# A nanobody against an archaeal RNA-binding protein

The surface we are looking at is an exposed β-strand, with a largely hydrophobic patch beside it formed by neighbouring strands and loops. It belongs to an RNA-binding protein from Candidatus Altarchaeales, possibly just one domain of it, and our binder is a nanobody that lays its CDR3 loop along that strand. Nothing here comes from an experiment: structures and binding outcomes alike are computed predictions.

The target: MCESEIYIIHKGTEVMEKFMDEVVFVNVDNDKITFGKMFGEEKDLTGYKIVAIDLLNHRILTEKI

The starting nanobody: QVQLVESGGGLVQAGGSLRLSCAASGSISGPNYMGWYRQAPGKQRELVAAIANSGEIIYADSVKGRFTISRDNAKNTVYLQMNSLKPGDTAVYYCNLILILGILRIHYWGQGTQVTVSS

Predicted starting complex, target first:
């Protein structure tokens, strides 16, 4: 099974910035998204939303609200 | 872009009943669970009940026989019928959606609705 990669889409460009990889857990609580790996590391994005989940490429795309 | 909106909380006397509702905005497809967690003051958030879009149901031992979960897949809405309420059921009840995407789990949370059971 392939873990997910998290990308930030910057408005006004077509640039995707990789934020995190090997993600197996996502917690969406209002405007805070928490991402977790299987073994310990967590990171978050505040003021962001998930705009796409690309299952074929195992990517989650986020964008600033 | 999924948002969860709870309703139906309130104040009720012990032995009474309440019905909670939670509607999810947006399209939801694929395997998922919708359900309810609760958090009492000074305690950790705990599962109350969950129901899969396939119909599988999970209850916490403390609510079995008193609470009934159901869902309307066409409306993306989950319901919790709470009967025989006890003061120990007092908590903020949070709607939860879990998307199951292989090994990936995505949790969405509502803002919560207060349930207060007076003796």
């Amino acid at each position: 099974m392939c873990e997910s990669e998290i990308y930030i889409i910057h408005k006004g460009t077509e640039v995707m910035e990789k934020f995190m990889d090997e993600v197996v857990f996502v917690n969406v609580d209002n405007d805070k998204i928490t991402f977790g790996k299987m073994f310990g590391e967590e990171k978050d994005l505040t003021g962001y939303k998930i705009v796409a989940i690309d299952l074929l490429n195992h990517r989650i795309l986020t964008e600033k609200i | 872009q999924v948002q969860l909106v709870e309703s139906g909380g309130g104040l009720v006397q012990a032995g009474g009943s309440l019905r909670l509702s939670c509607a999810a905005s947006g399209s939801i497809s694929g395997p998922n669970y919708m359900g309810w967690y609760r958090q009492a003051p000074g305690k950790q958030r705990e599962l109350v009940a969950a129901i899969a879009n396939s119909g599988e149901i999970i209850y916490a031992d403390s609510v079995k026989g008193r609470f009934t979960i159901s869902r309307d897949n066409a409306k993306n809405t989950v319901y919790l019928q709470m009967n025989s309420l006890k003061p120990g059921d007092t908590a903020v009840y949070y709607c939860n959606l879990i998307l199951i995407l292989g090994i990936l789990r995505i949790h969405y949370w509502g803002q919560g609705t207060q349930v207060t059971v007076s003796s």

Numbering runs sequentially along each chain, rather than by an antibody scheme. Mutations are always in the binder, and every residue above 100 is the binder's.

At the start, CDR3 residues R105 and H107 and framework residue W109 make backbone hydrogen bonds to the target's V24, V26 and V28, like an extra strand in a sheet. Each candidate is made from the best design so far, the template, and compared with it.

## 1. I103M/R105W

We begin in CDR3, where I103 rests against the target's C2 and V24, and R105 pairs its backbone with V24 and V26.

By the model, this candidate is less likely to bind, so the template stays. W105 keeps the backbone bonds, but M103 touches only C2, and L104 loses the target's V23. Losing V24 may matter, though we cannot separate the mutations.

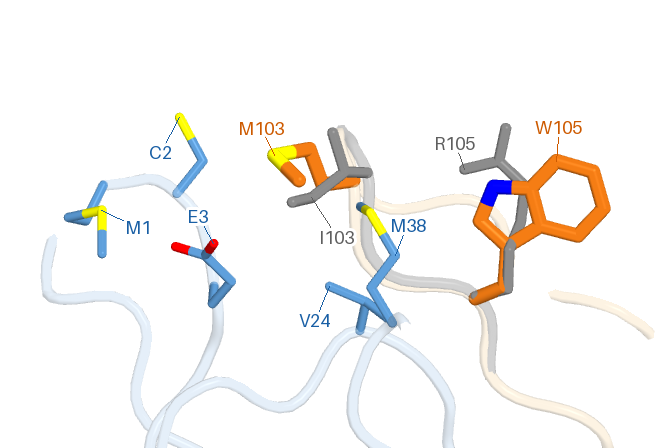
I103M/R105W near the target's C2, V24 and M38, with old side chains gray, new ones orange and target residues blue. Each close-up shows one of several predicted models, with close polar atoms joined by dashes; the text counts only contacts that most of the models share.

## 2. R105I/H107N

R105 holds the target strand through its backbone. So does H107, at V26 and V28, while also leaning on F25 and N27.

The model finds this pair more likely to bind, and it becomes the template. Both positions keep their contacts, and L104 loses V23, so the contacts do not explain the gain. One possibility is that β-branched isoleucine favors the extended shape that strand pairing needs.

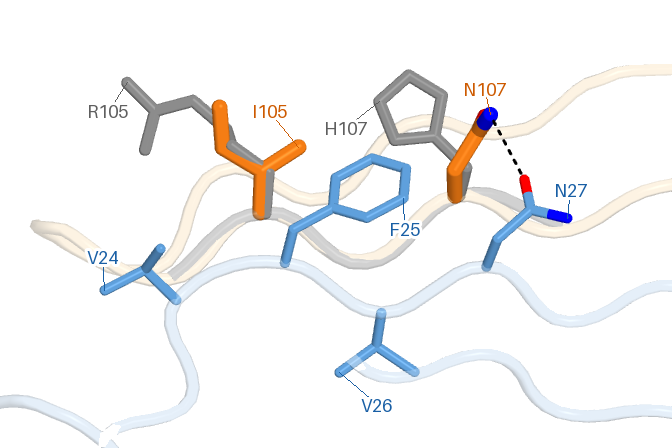
R105I/H107N beside the target's V24, F25, V26 and N27.

## 3. S29F

Now over to CDR1, where the binder's S29 has no stable contact with the target.

Binding becomes more likely in the model, and we carry F29 forward. Its ring reaches the target's L55, plausibly covering hydrophobic surface that a small, polar serine cannot.

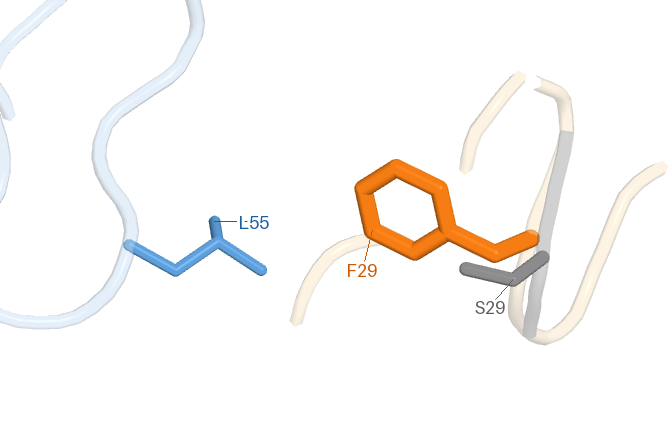
S29F and the target's L55.

## 4. F29Y/I106A

The binder's F29 touches the target's L55, while I106 lies against V26 and I53.

This candidate is far less likely to bind, by the model, and we drop it. There is no reliable pose from which to read contacts. Alanine may leave a hydrophobic gap, but the tyrosine's added hydroxyl could also contribute.

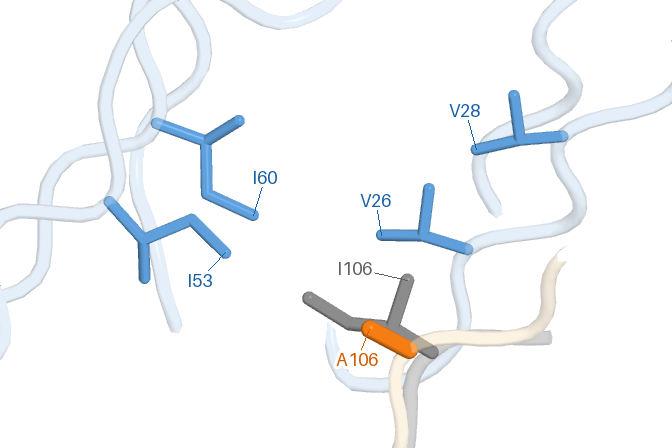
I106A, with the variant laid onto the earlier design's pose, near the target's V26, V28, I53 and I60.

## 5. I106V/Y108F

Here each side chain is trimmed slightly: I106, which contacts the target's V26 and I53, and Y108, which contacts V28.

The model rates it about as likely to bind, so the template stands. V106 keeps only V26, and F108 stays on V28. Elsewhere, L101 picks up the target's I53 and the binder's F29 leaves L55. The tyrosine hydroxyl looks dispensable.

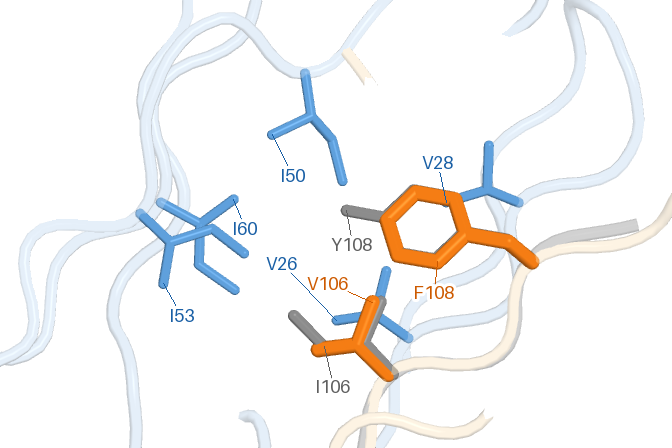
I106V/Y108F among the target's V26, V28, I50 and I53.

## 6. L104F/I106L

L104 sits against the target's V24 and I60, and I106 against V26 and I53. Both replacements remain hydrophobic.

Binding is much less likely, the model says, and neither mutation is kept. No dependable pose emerges. Shape may matter as well as hydrophobicity here, though either change could be responsible.

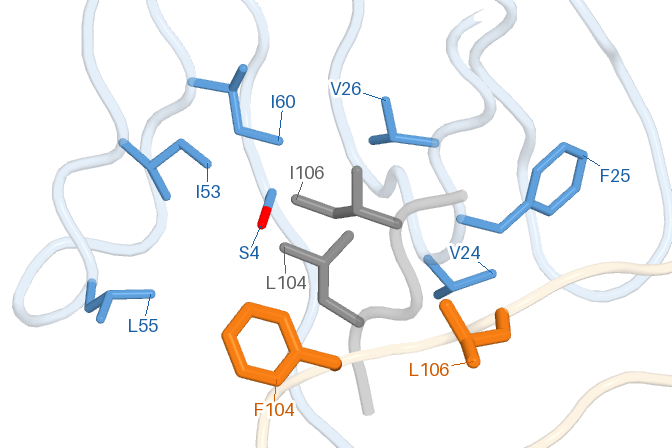
L104F/I106L near the target's V24, V26, I53 and I60.

## 7. F29W/L104M

We enlarge the binder's F29, which meets the target's L55, and put an unbranched chain in place of L104, on V24 and I60.

The predicted likelihood of binding falls sharply, and we keep the template. W29 finds no lasting contact. M104 retains V24 and I60 and reaches the target's S4, while Q111 loses a hydrogen bond to its N30. Either substitution might fit poorly.

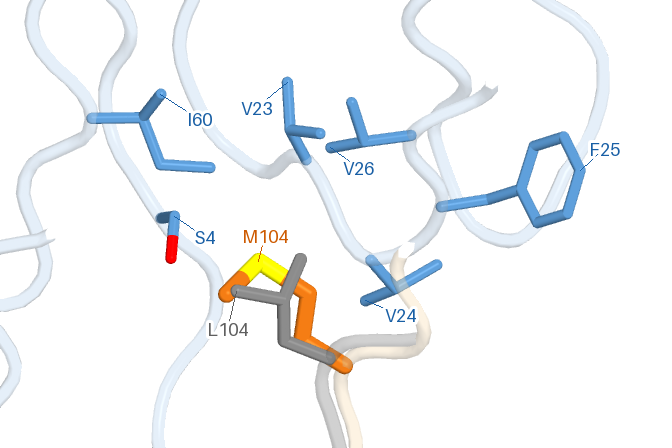
L104M near the target's S4, V24 and I60.

## 8. N107Q/Y108I

N107 pairs with the backbone of the target's V26 and V28 and touches N27. Next door, Y108 lies on V28.

This one is more likely to bind, by the model, and becomes our template. Q107 keeps the pairing and adds a hydrogen bond to N27, and I108 stays on V28, although Q111 loses its bond to the target's N30. Glutamine's longer reach may help, as may isoleucine's preference for strands.

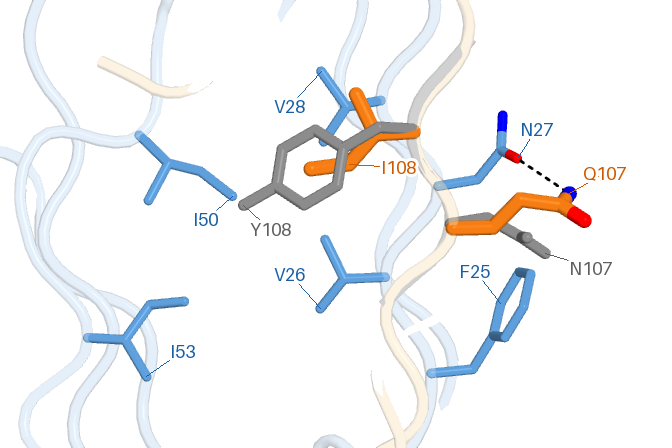
N107Q/Y108I along the target's V26, N27 and V28.

## 9. I105L

In the template, I105 bonds to the backbone of the target's V24 and V26 and rests its side chain on F25.

The model sees binding as about equally likely, and I105 stays. Leucine makes the same contacts, which suggests that covering F25 matters more here than β-branching.

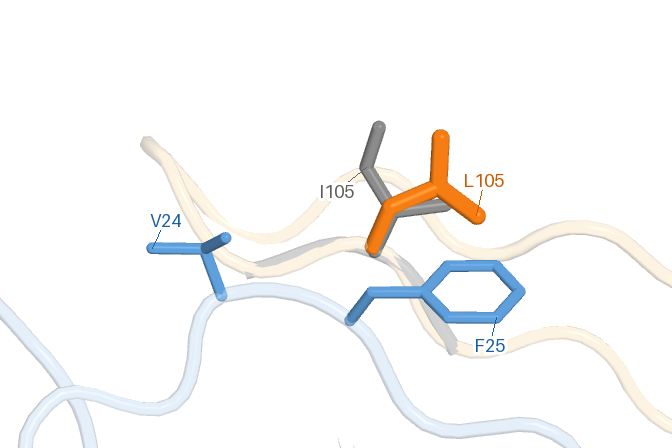
I105L beside the target's V24 and F25.

## 10. L101F/I106V

At this stage, CDR3's L101 touches the target's L55, and I106 touches V26.

Together these mutations make binding more likely in the model, and both go into the template. The partners are unchanged, so the contacts offer no explanation. A phenyl ring may cover L55 better. Valine's earlier appearance in a neutral pair hints at F101 as the cause, without isolating it.

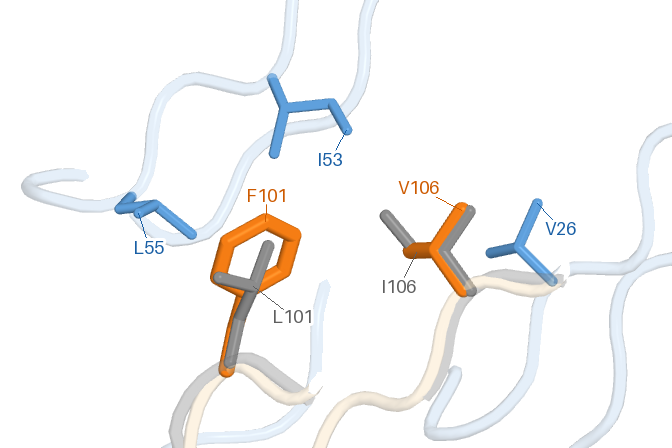
L101F/I106V near the target's V26, I53 and L55.

## 11. I103F

I103 now nestles among the target's C2, V24 and M38. We give it an aromatic ring.

The candidate comes out less likely to bind, by the model, and is set aside. F103 keeps only C2. L104 gains the target's S4, and the binder's V2 gains packing and a backbone bond with its I50, but these do not compensate. The ring probably cannot settle where isoleucine does.

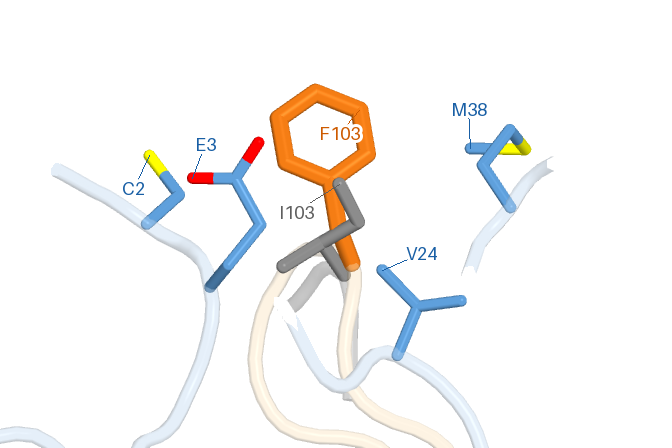
I103F near the target's C2, V24 and M38.

## 12. F101I/I105L

F101 covers the target's L55, and I105 pairs with the strand while touching F25.

By the model, the chance of binding goes down, leaving the template in place. Both positions keep their partners, but I103 loses the target's M38. Since I105L alone made little difference earlier, losing the ring at 101 is the likelier cause.

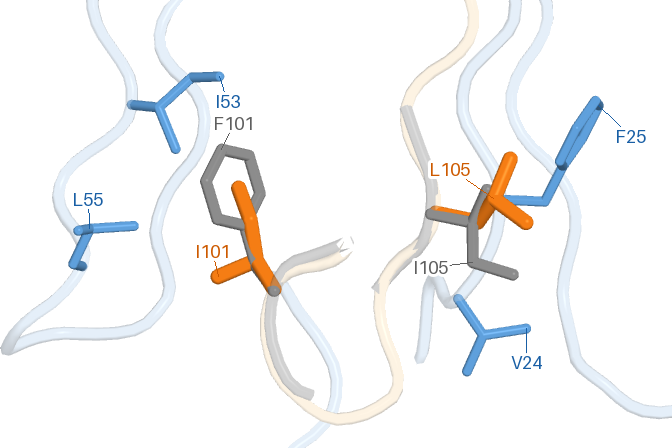
F101I/I105L near the target's V24, F25 and L55.

## 13. F101W/V106L

Next we enlarge both F101, on the target's L55, and V106, on V26.

The model judges this less likely to bind, so we pass over it. Yet contacts increase: W101 touches both I53 and L55, L106 keeps V26, and the binder's F29 regains L55. These do not account for the loss, though the extra bulk might strain the fit.

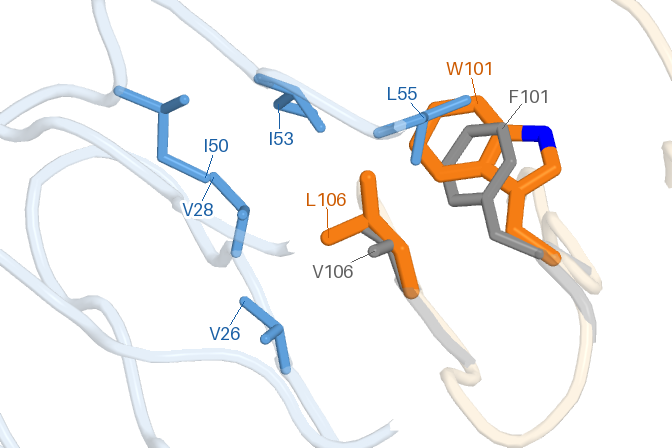
F101W/V106L near the target's V26, I53 and L55.

## 14. I105R/Q107N

These mutations restore earlier residues. I105 touches the target's F25, Q107 hydrogen-bonds to N27, and both pair with the strand.

Binding is less likely by the model, and the template holds. The backbone bonds survive, and N107 bonds to N27 while packing against it and F25. R105, however, loses F25, which supports a hydrophobic side chain at 105 without proving the case.

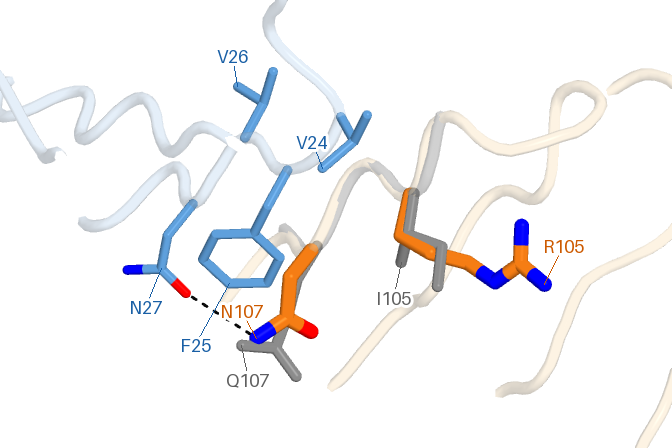
I105R/Q107N along the target's V24, F25, V26 and N27.

## 15. I103P/I105V

I103 contacts the target's C2, V24 and M38, and I105 lies on F25 as it pairs with the strand.

We get a candidate that the model finds less likely to bind, and discard it. V105 preserves the contacts at its position, whereas P103 holds only C2. Proline, short and restrictive for the backbone, is the more plausible cause.

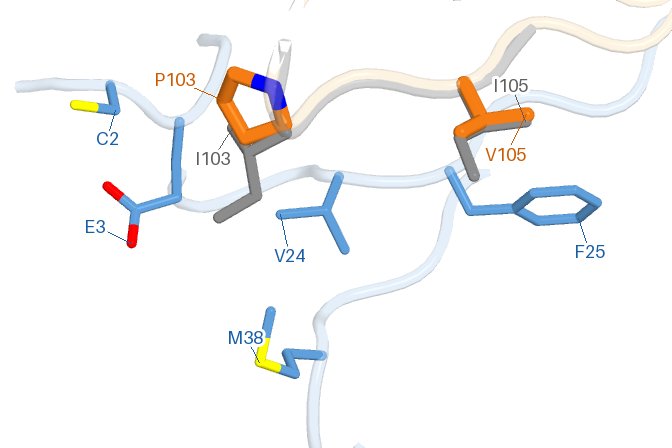
I103P/I105V near the target's C2, V24, F25 and M38.

## 16. L104M

This time methionine comes alone, replacing the leucine that meets the target's V24 and I60.

The model makes binding far less likely, so L104 remains. M104 keeps both partners and adds S4, while I103 loses M38. The longer chain may displace its neighbour, and this mutation could account for much of the loss in candidate 7.

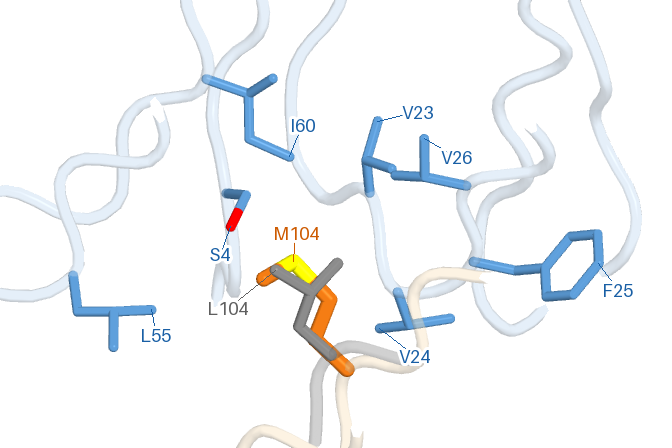
L104M among the target's S4, V24 and I60.

## 17. L104F

We take the same leucine, on the target's V24 and I60, and substitute phenylalanine alone.

It is much less likely to bind, according to the model, and the template is unchanged. F104 touches S4, V23, V24, V26 and I60, and I103 again loses M38. Touching more is not the same as fitting better: the site seems shaped for leucine.

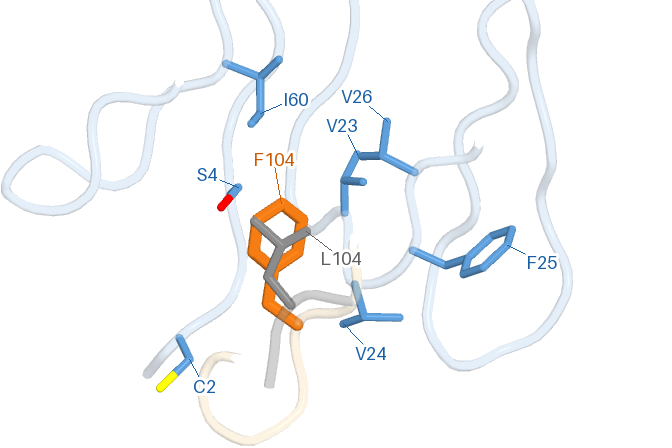
L104F among the target's S4, V23, V24, V26 and I60.

## 18. I103Y

Tyrosine brings a ring and a hydroxyl to the place where I103 meets the target's C2, V24 and M38.

Modelled binding becomes less likely, and we retain isoleucine. Y103 only grazes C2 and V24 and loses M38. As with phenylalanine, the binder's V2 gains the target's I50 and L104 gains S4, suggesting that a ring here shifts the binder.

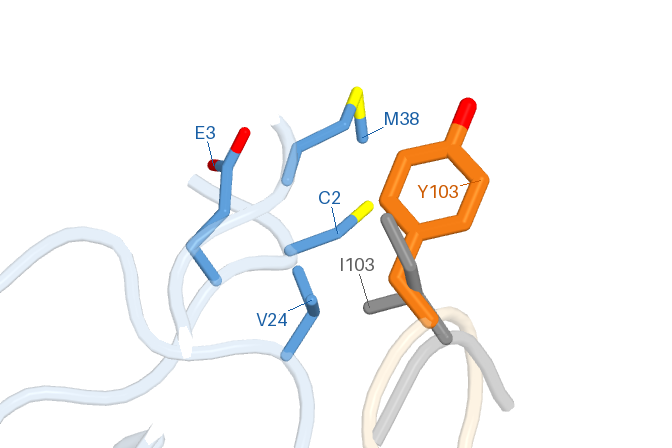
I103Y near the target's C2, V24 and M38.

## 19. F29Y/V106M

The binder's F29 has no persistent contact in this template, and V106 touches the target's V26.

By the model, this pair is less likely to bind, and it is not adopted. Y29 finds no regular partner either, while M106 extends from V26 to I50 and I53. Methionine may crowd the patch, but we cannot exclude an effect of tyrosine.

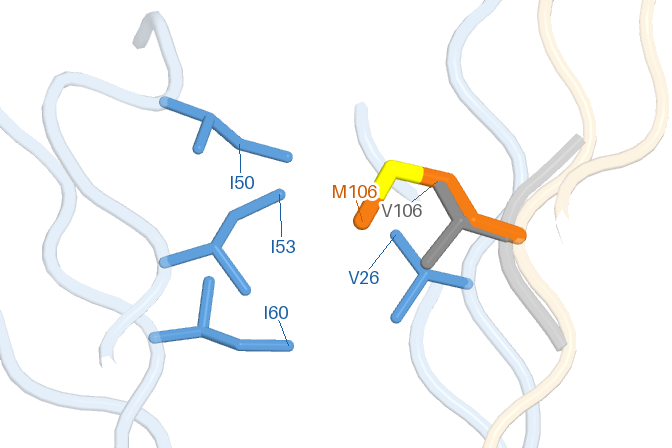
V106M near the target's V26, I50 and I53.

## What this target wants

The best design is candidate 10, which differs from the start by S29F/L101F/R105I/I106V/H107Q/Y108I. The model finds it far more likely to bind than the starting nanobody, and predicts its interface with confidence.

Its sequence: QVQLVESGGGLVQAGGSLRLSCAASGSIFGPNYMGWYRQAPGKQRELVAAIANSGEIIYADSVKGRFTISRDNAKNTVYLQMNSLKPGDTAVYYCNLILIFGILIVQIWGQGTQVTVSS

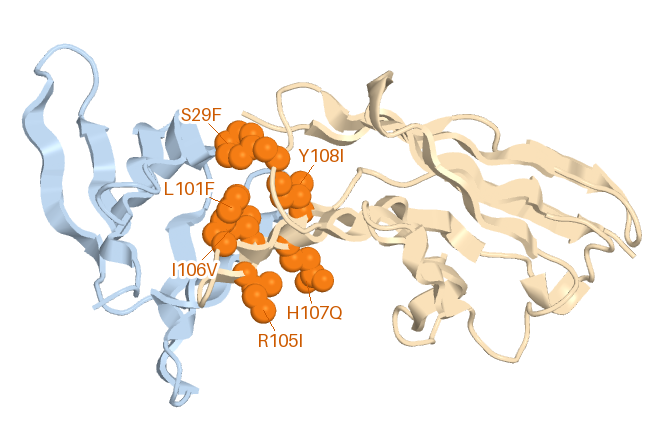
The final complex, with the target pale blue, the binder pale orange and side chains that differ from the start as orange spheres.

The predictions favor a binder that pairs with the exposed strand, using the backbone at 105, 107 and 109 to hold the target's V24, V26 and V28. Along it, they favor isoleucine or leucine at 105 over F25, glutamine at 107 bonding to N27, and isoleucine at 108 on V28, though the last two were only introduced together. W109, never varied, also bonds to N27 and touches the target's D29.

Around that strand, they favor well-fitted hydrophobic side chains: phenylalanine at 101 on the target's L55, isoleucine at 103 among C2, V24 and M38, leucine at 104 on V24 and I60, and valine or isoleucine at 106 on V26. Phenylalanine at the binder's position 29 helps when introduced, although its L55 contact does not persist.

The predictions argue most strongly against methionine or phenylalanine at 104, and also against aromatic rings at 103. Alanine, leucine and methionine at 106 are suspect, though each appears only with another mutation. Above all, avoid adding bulk just to gain contacts, because on this surface the model prefers a close fit.